The starting design was a helical minibinder that lay with its second and third helices against the target, a putative transcriptional regulator. All structures and outcomes here were computed, so statements about binding are predictions rather than measurements.

Target sequence: MNANLAPKKLRVRASVLDQARRLCGFTSDEQLGAELGLSSTTVRNLRHGRTSPTLITALKISRLAGVPIEGLIVEQADESAPAA

Starting binder: SRKASEELEYEVRRALVRLLRALERLAASGSDESAAAFWQEEASRFAERLLELLERYEDAGGTRMPPEIERFYERIMRILARIIERAERRNQQ

Structure prediction before any mutation:
């Protein structure tokens, strides 16, 4: 038996962030961040797949981009502890 | 204030359960496009309600969800992962 399957982490599709900016008329991730209640650094981390969104952040992005939450998310293999 | 926050937490929990159930039924729809469309619309309605409630919770001074509510979030994320995986298999041809 094998119990070492790591759960996948959910990340935001960068294209959905771009759509939220386009629909809201934002020209920067700083403007998008202000709307989401996030710093521009946090938005960049989401864009580059470094962090998972909180539920409220995912819901806000879904509203701004006009995309259901299952359409804004991609799966990413879990970044396990350092290879040792 | 405290009473209002407890009422919001209850409403948040209720919206989370409804969103979770709609997403479970969406995941179970398989290739039935009519059922998938129905449950996707239901999930969207509950997601919008949940967002409205969460925004009011933050406005009332809530900054961190109770641990019970965060466990529902984890379950929602797992169901979303299954929906996304299934949809990606359908789109790869």

On binder helix 2, L50, L51 and L54 covered the target helix carrying L55, I56 and L59, while Q40, E55 and E58 made polar contacts. Binder helix 3 ran from Y73, beside the target's L55, to E88, near the target's E75. Every swap below was made in the binder.

## Trial 1: E55V

E55V ranked worse than the starting design. The glutamate had formed a salt bridge with the target's R63, which valine cannot do. The variant had no reliable pose, so the lost charge pairing is only a likely explanation.

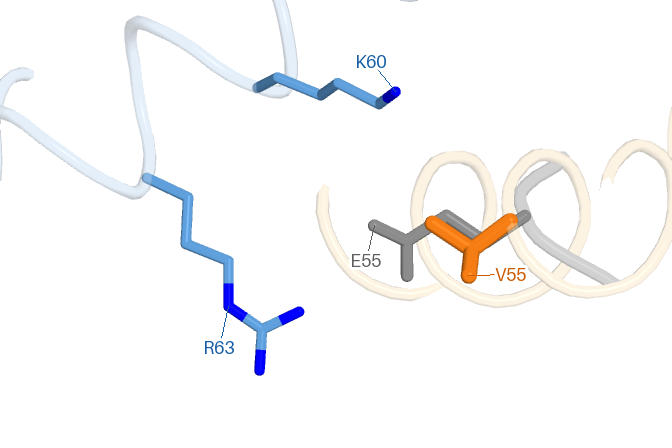
E55V beside the target's K60 and R63, with the old side chain gray, the new one orange and target residues blue. Here and below, any dashes link polar atoms that lie close in one sampled model; the text counts only contacts that most of the models share.

## Trial 2: M77R

M77R was predicted to be damaging. Methionine had rested against the target's L10. Arginine could not be placed with confidence, but its charge probably suited this nonpolar neighbor poorly.

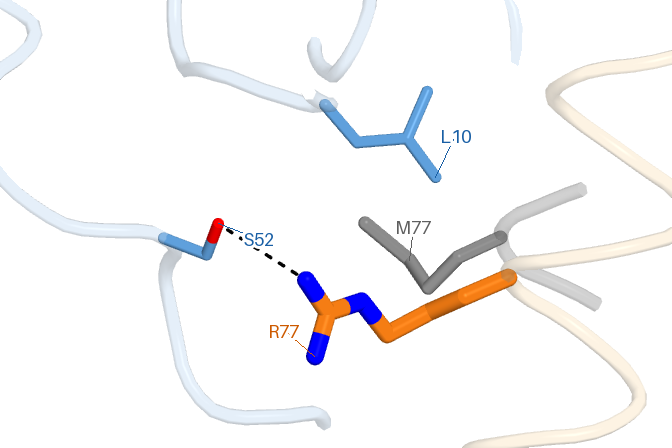
M77R with the target's L10 and S52.

## Trial 3: E58L

With E58L, the modelled interaction got weaker. Glutamate had both touched the target's I56 and paired with its K60. The new pose was uncertain; leucine could presumably supply packing, but no salt bridge.

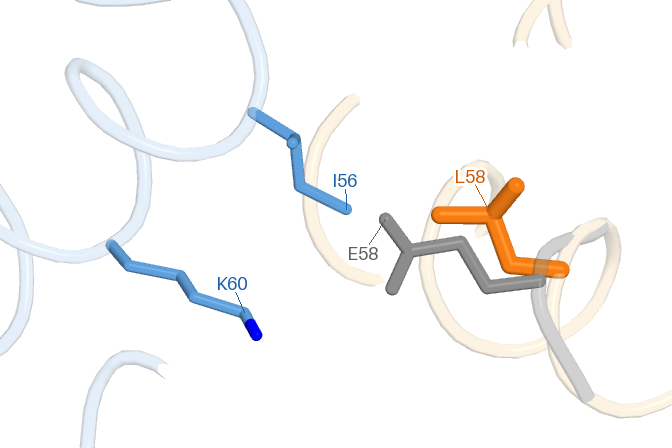
E58L with the target's I56 and K60.

## Trial 4: Q40H + E58F

Q40H + E58F ranked far worse. The pair replaced a hydrogen-bond partner of the target's E70 and the acid facing its K60. No dependable pose emerged, and either swap could have contributed.

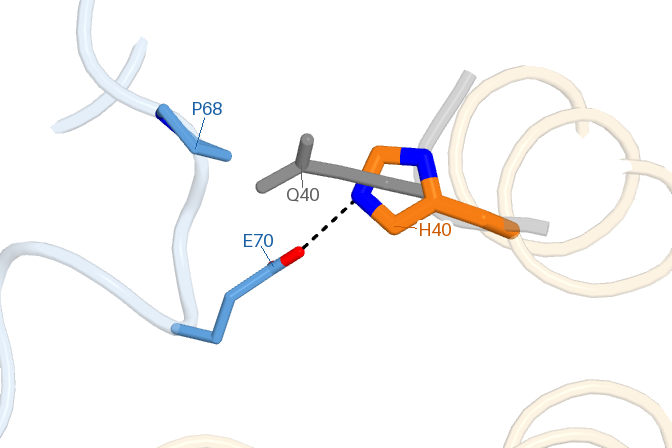
Q40H with the target's P68 and E70.

## Trial 5: L51E

L51E was predicted to be severely damaging. Leucine had nestled against the target's L59, K60 and R63. Although two of these are basic, glutamate gave no convincing pose, suggesting that this position used their hydrocarbon stems more than their charged tips.

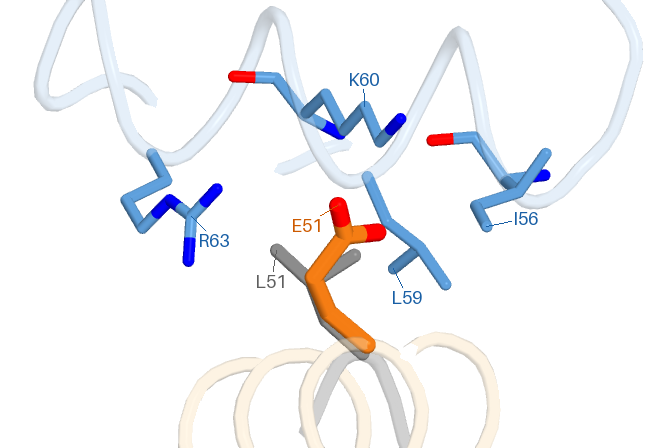
L51E laid onto the earlier pose, with the target's I56, L59, K60 and R63.

## Trial 6: E58P + A81E

The modelled interaction weakened with E58P + A81E, and the binder's placement became unclear. Proline removed the salt bridge to the target's K60 and tends to disrupt helices. Glutamate brought negative charge to where alanine had touched the target's E75. Either could explain the decline.

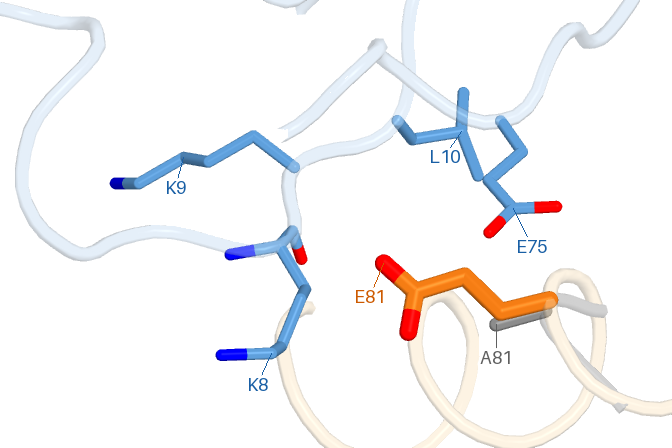
A81E with the target's K8, K9, L10 and E75.

## Trial 7: A47V + L50Q

A47V + L50Q ranked far below the running best. A47 had only grazed the target's L59, while L50 had lain against its L55 and L59. Added bulk or added polarity may have disturbed this greasy patch, but no trustworthy pose showed which.

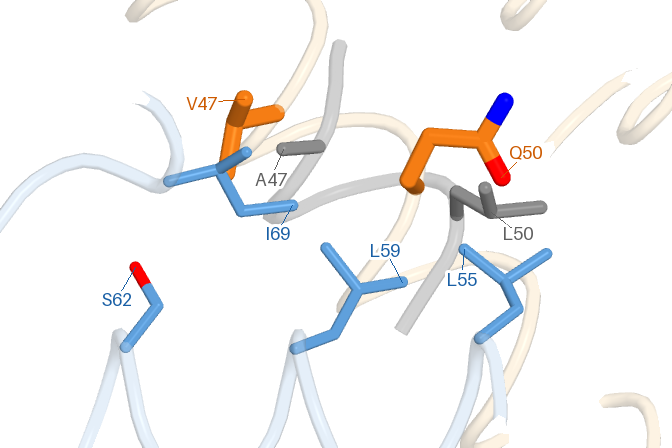
L50Q + A47V with the target's L55, L59, S62 and I69.

## Trial 8: L26I + L51A

L26I + L51A made the modelled interaction much weaker and left the pose unresolved. L26, on binder helix 1, had brushed the target's E70. Alanine at 51 would cover less of the target's L59, K60 and R63, a plausible cost, though neither swap was tested alone.

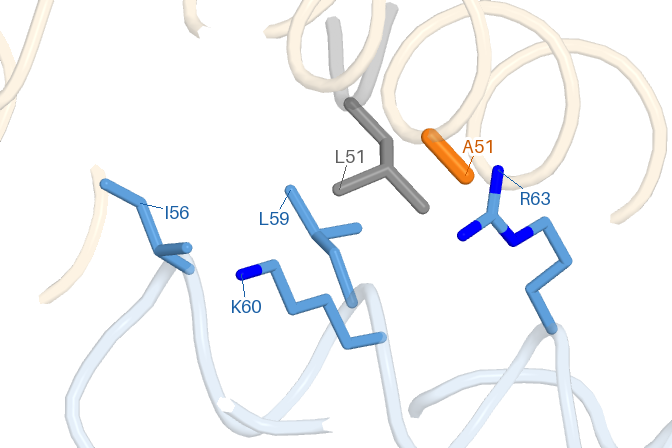
L51A with the target's I56, L59, K60 and R63.

## Trial 9: L19V + L50F

L19V + L50F was predicted to be highly damaging. L19, on helix 1, had made slight contact with the target's I69. Valine may have loosened the binder's own packing, or phenylalanine may have fitted poorly against the target's L55 and L59. The model offered no firm pose to judge by.

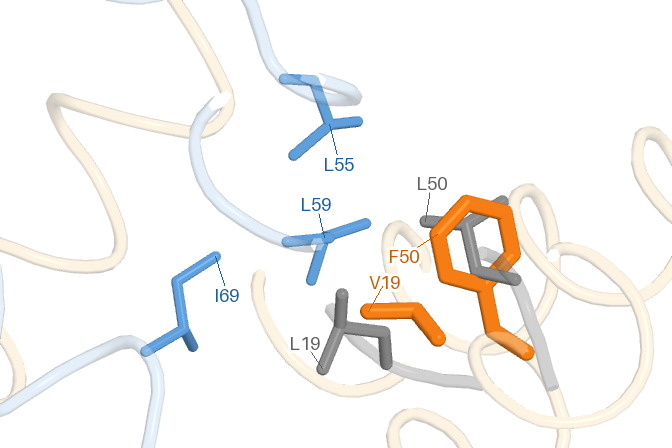
L50F + L19V with the target's L55, L59 and I69.

## Trial 10: E88Y

E88Y was predicted to be tolerated, ranking about level with the running best, and was not kept. It removed a negative charge near the target's E75, but tyrosine found no lasting partner. That repulsion apparently mattered little.

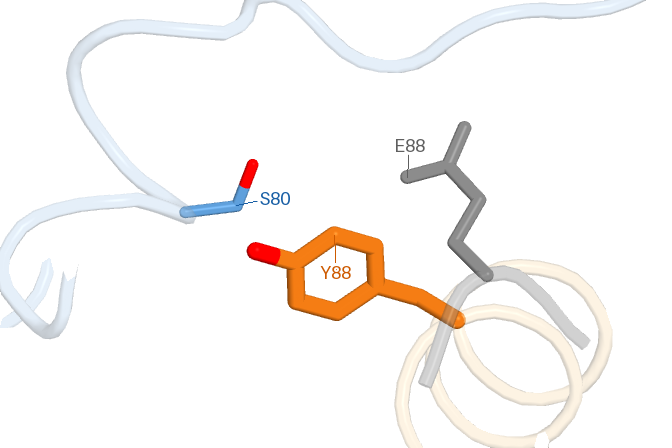
E88Y with the target's S80, the old binder laid onto the new pose.

## Trial 11: Q40K + M77D

Q40K + M77D ranked much worse, without a credible pose. Lysine might in principle have paired with the target's E70, where glutamine had hydrogen-bonded. Aspartate put charge beside the target's L10, as arginine had earlier, but its share of the loss is unknown.

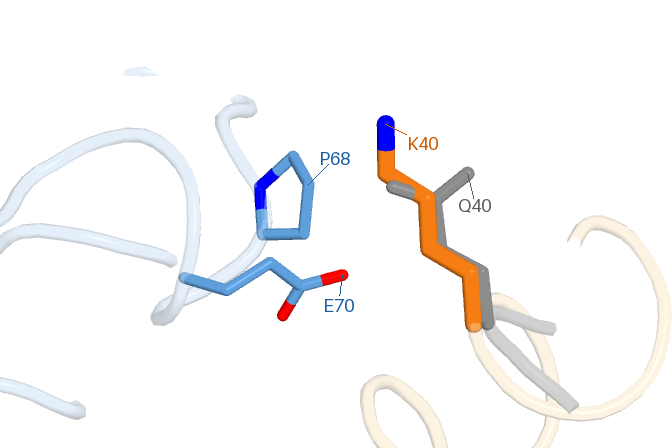
Q40K laid onto the earlier pose, with the target's P68 and E70.

## Trial 12: A47L

The modelled interaction got far weaker with A47L. Alanine had scarcely reached the target's L59, yet the longer side chain left the binder without a settled position. There was probably little room here: a light contact need not mean an empty pocket.

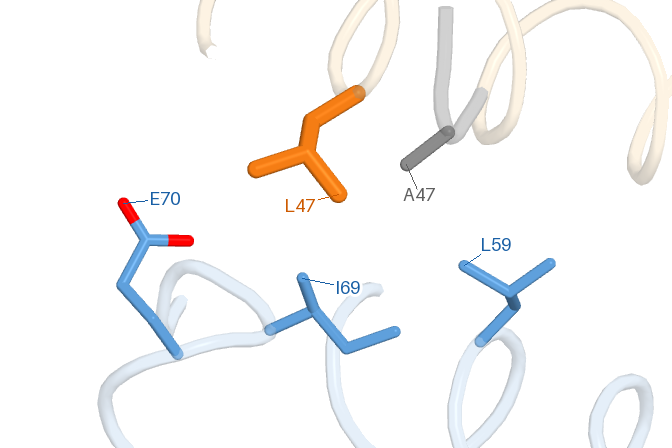
A47L with the target's L59, I69 and E70.

## Trial 13: Q40L + I83Y

Q40L + I83Y was predicted to be damaging. Both original residues had met the target's E70, glutamine through a hydrogen bond and isoleucine through packing. Leucine cannot make that bond and tyrosine is bulkier, but the uncertain pose left the cause open.

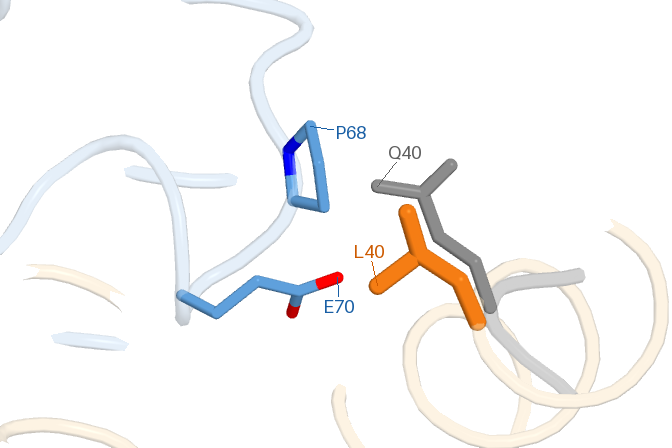
Q40L laid onto the earlier pose, with the target's P68 and E70.

## Trial 14: L50E

L50E ranked far worse and could not be reliably positioned. It put a carboxylate where leucine had covered the target's L55 and L59. Together with the paired glutamine and phenylalanine swaps, this suggested a need for nonpolar character and perhaps leucine's shape.

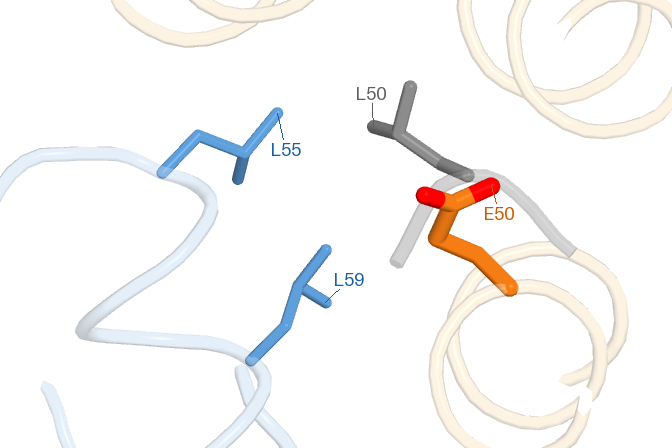
L50E with the target's L55 and L59.

## Trial 15: Q40Y

Q40Y weakened the modelled interaction. Tyrosine can donate a hydrogen bond, but its rigid ring may not have reproduced glutamine's approach to the target's E70. Its own contacts could not be established.

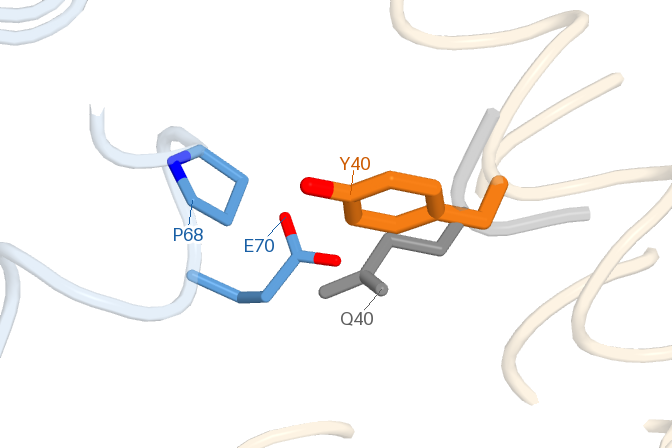
Q40Y with the target's P68 and E70.

## Trial 16: M77L + L80A

M77L + L80A ranked far better and became the running best. Whereas methionine had touched the target's L10, L77 settled against its L55 and I73. A80 still met the target's E70 but gave up leucine's contact with its I69.

Nearby, the binder's R78 now covered the target's L10 and A81 reached its V74, while the binder's I84 drew away from the target's I73. The changes may have let helix 3 seat more snugly, though neither swap can be credited alone.

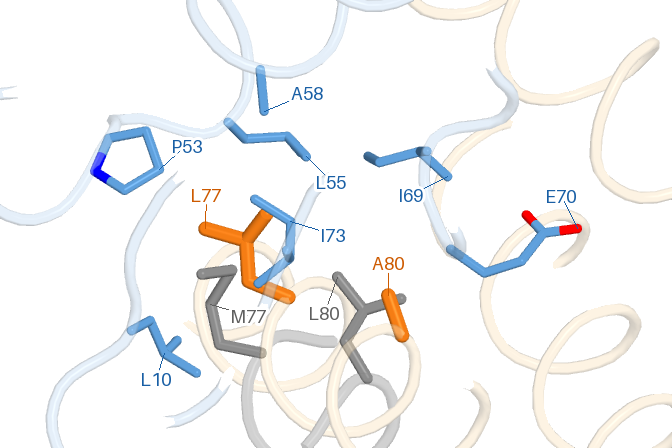
M77L + L80A with the target's L10, P53, L55, A58, I69, E70 and I73.

## Trial 17: Q40N

Q40N, made on the new running best, was predicted to be very damaging. Asparagine keeps the amide but is one carbon shorter, so it may have fallen short of the target's E70. With no secure pose, that remained an inference.

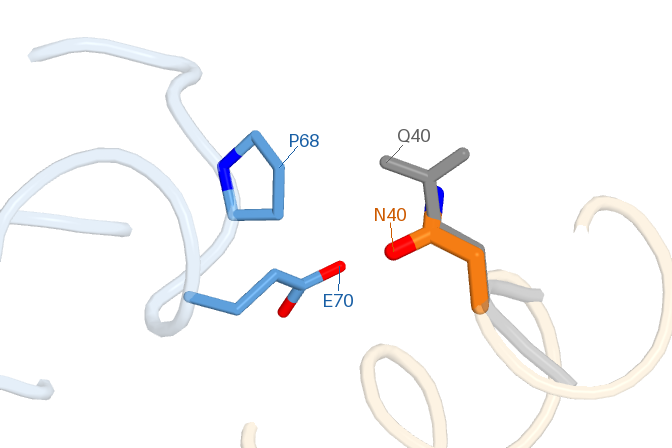
Q40N laid onto the earlier pose, with the target's P68 and E70.

## Trial 18: I84H

I84H made the modelled interaction much stronger and was carried forward. Isoleucine had only skimmed the target's R13, E70, I73 and V74. Histidine lay against that R13, and its flat ring may suit arginine's flat charged end. The gain came despite the loss of a salt bridge between the binder's E88 and the same arginine.

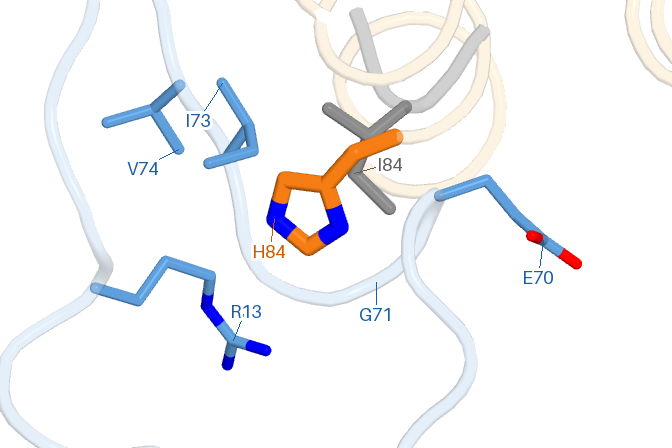
I84H with the target's R13, E70, G71, I73 and V74.

## Trial 19: L54F + A81Y

L54F + A81Y ranked far worse than the running best. Phenylalanine extended leucine's contact with the target's I56 to its L55 and L59. Tyrosine traded alanine's packing on the target's I73 and V74 for packing and a hydrogen bond with its E75.

The binder's Q40 and Y73 also gained contacts. However, its L77 left the target's L55, and its R78 lost both the target's L10 and a hydrogen bond to the target's K8 backbone. The added bulk probably displaced helix 3, outweighing the new contacts.

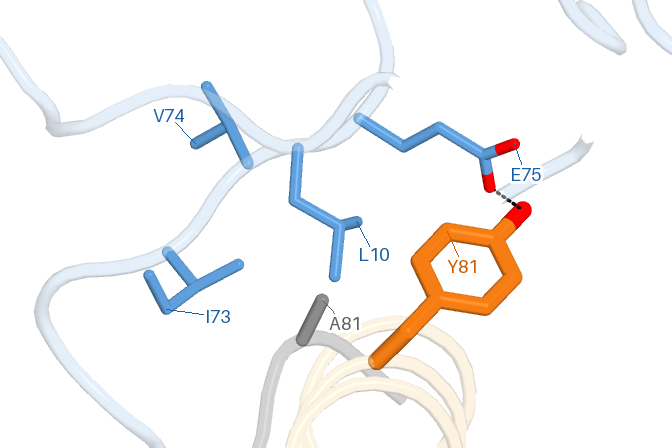
A81Y with the target's L10, I73, V74 and E75.

## What the target wants from a binder

The best design carried M77L + L80A + I84H. It ranked far above the start, with a confidently predicted interface.

Final binder: SRKASEELEYEVRRALVRLLRALERLAASGSDESAAAFWQEEASRFAERLLELLERYEDAGGTRMPPEIERFYERILRIAARIHERAERRNQQ

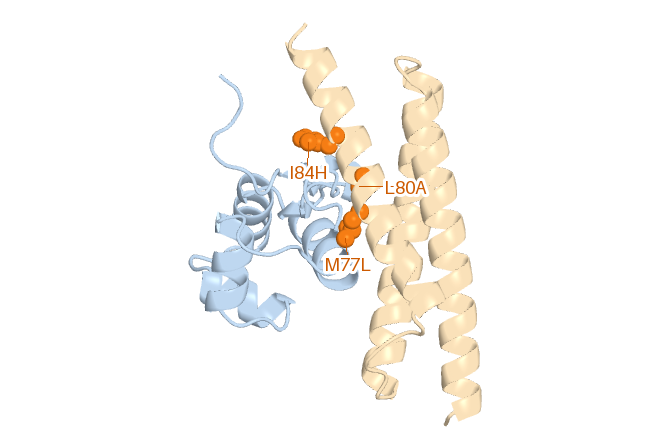
The final complex, with the target pale blue, the binder pale orange and side chains that differ from the start as orange spheres.

On binder helix 2, the predictions favor leucines at 50, 51 and 54 over the target's nonpolar helix face, a small alanine at 47, and glutamate at 55 facing the target's R63. They also favor keeping Q40 and E58, since every variant replacing them ranked worse, although neither was among the final model's main contacts.

On binder helix 3, they favor leucine at 77 together with alanine at 80, alanine at 81 against the target's I73 and V74, and histidine at 84 against its R13. The binder's Y73 and I76 also covered the target's L55, while R78 reached the target's K8, L10 and E75. The binder's L23, L26 and I83 lay around the target's E70.

The predictions argue against charge at binder positions 50, 51 and 77, extra bulk at 47, and aromatic rings at 54 and 81 together.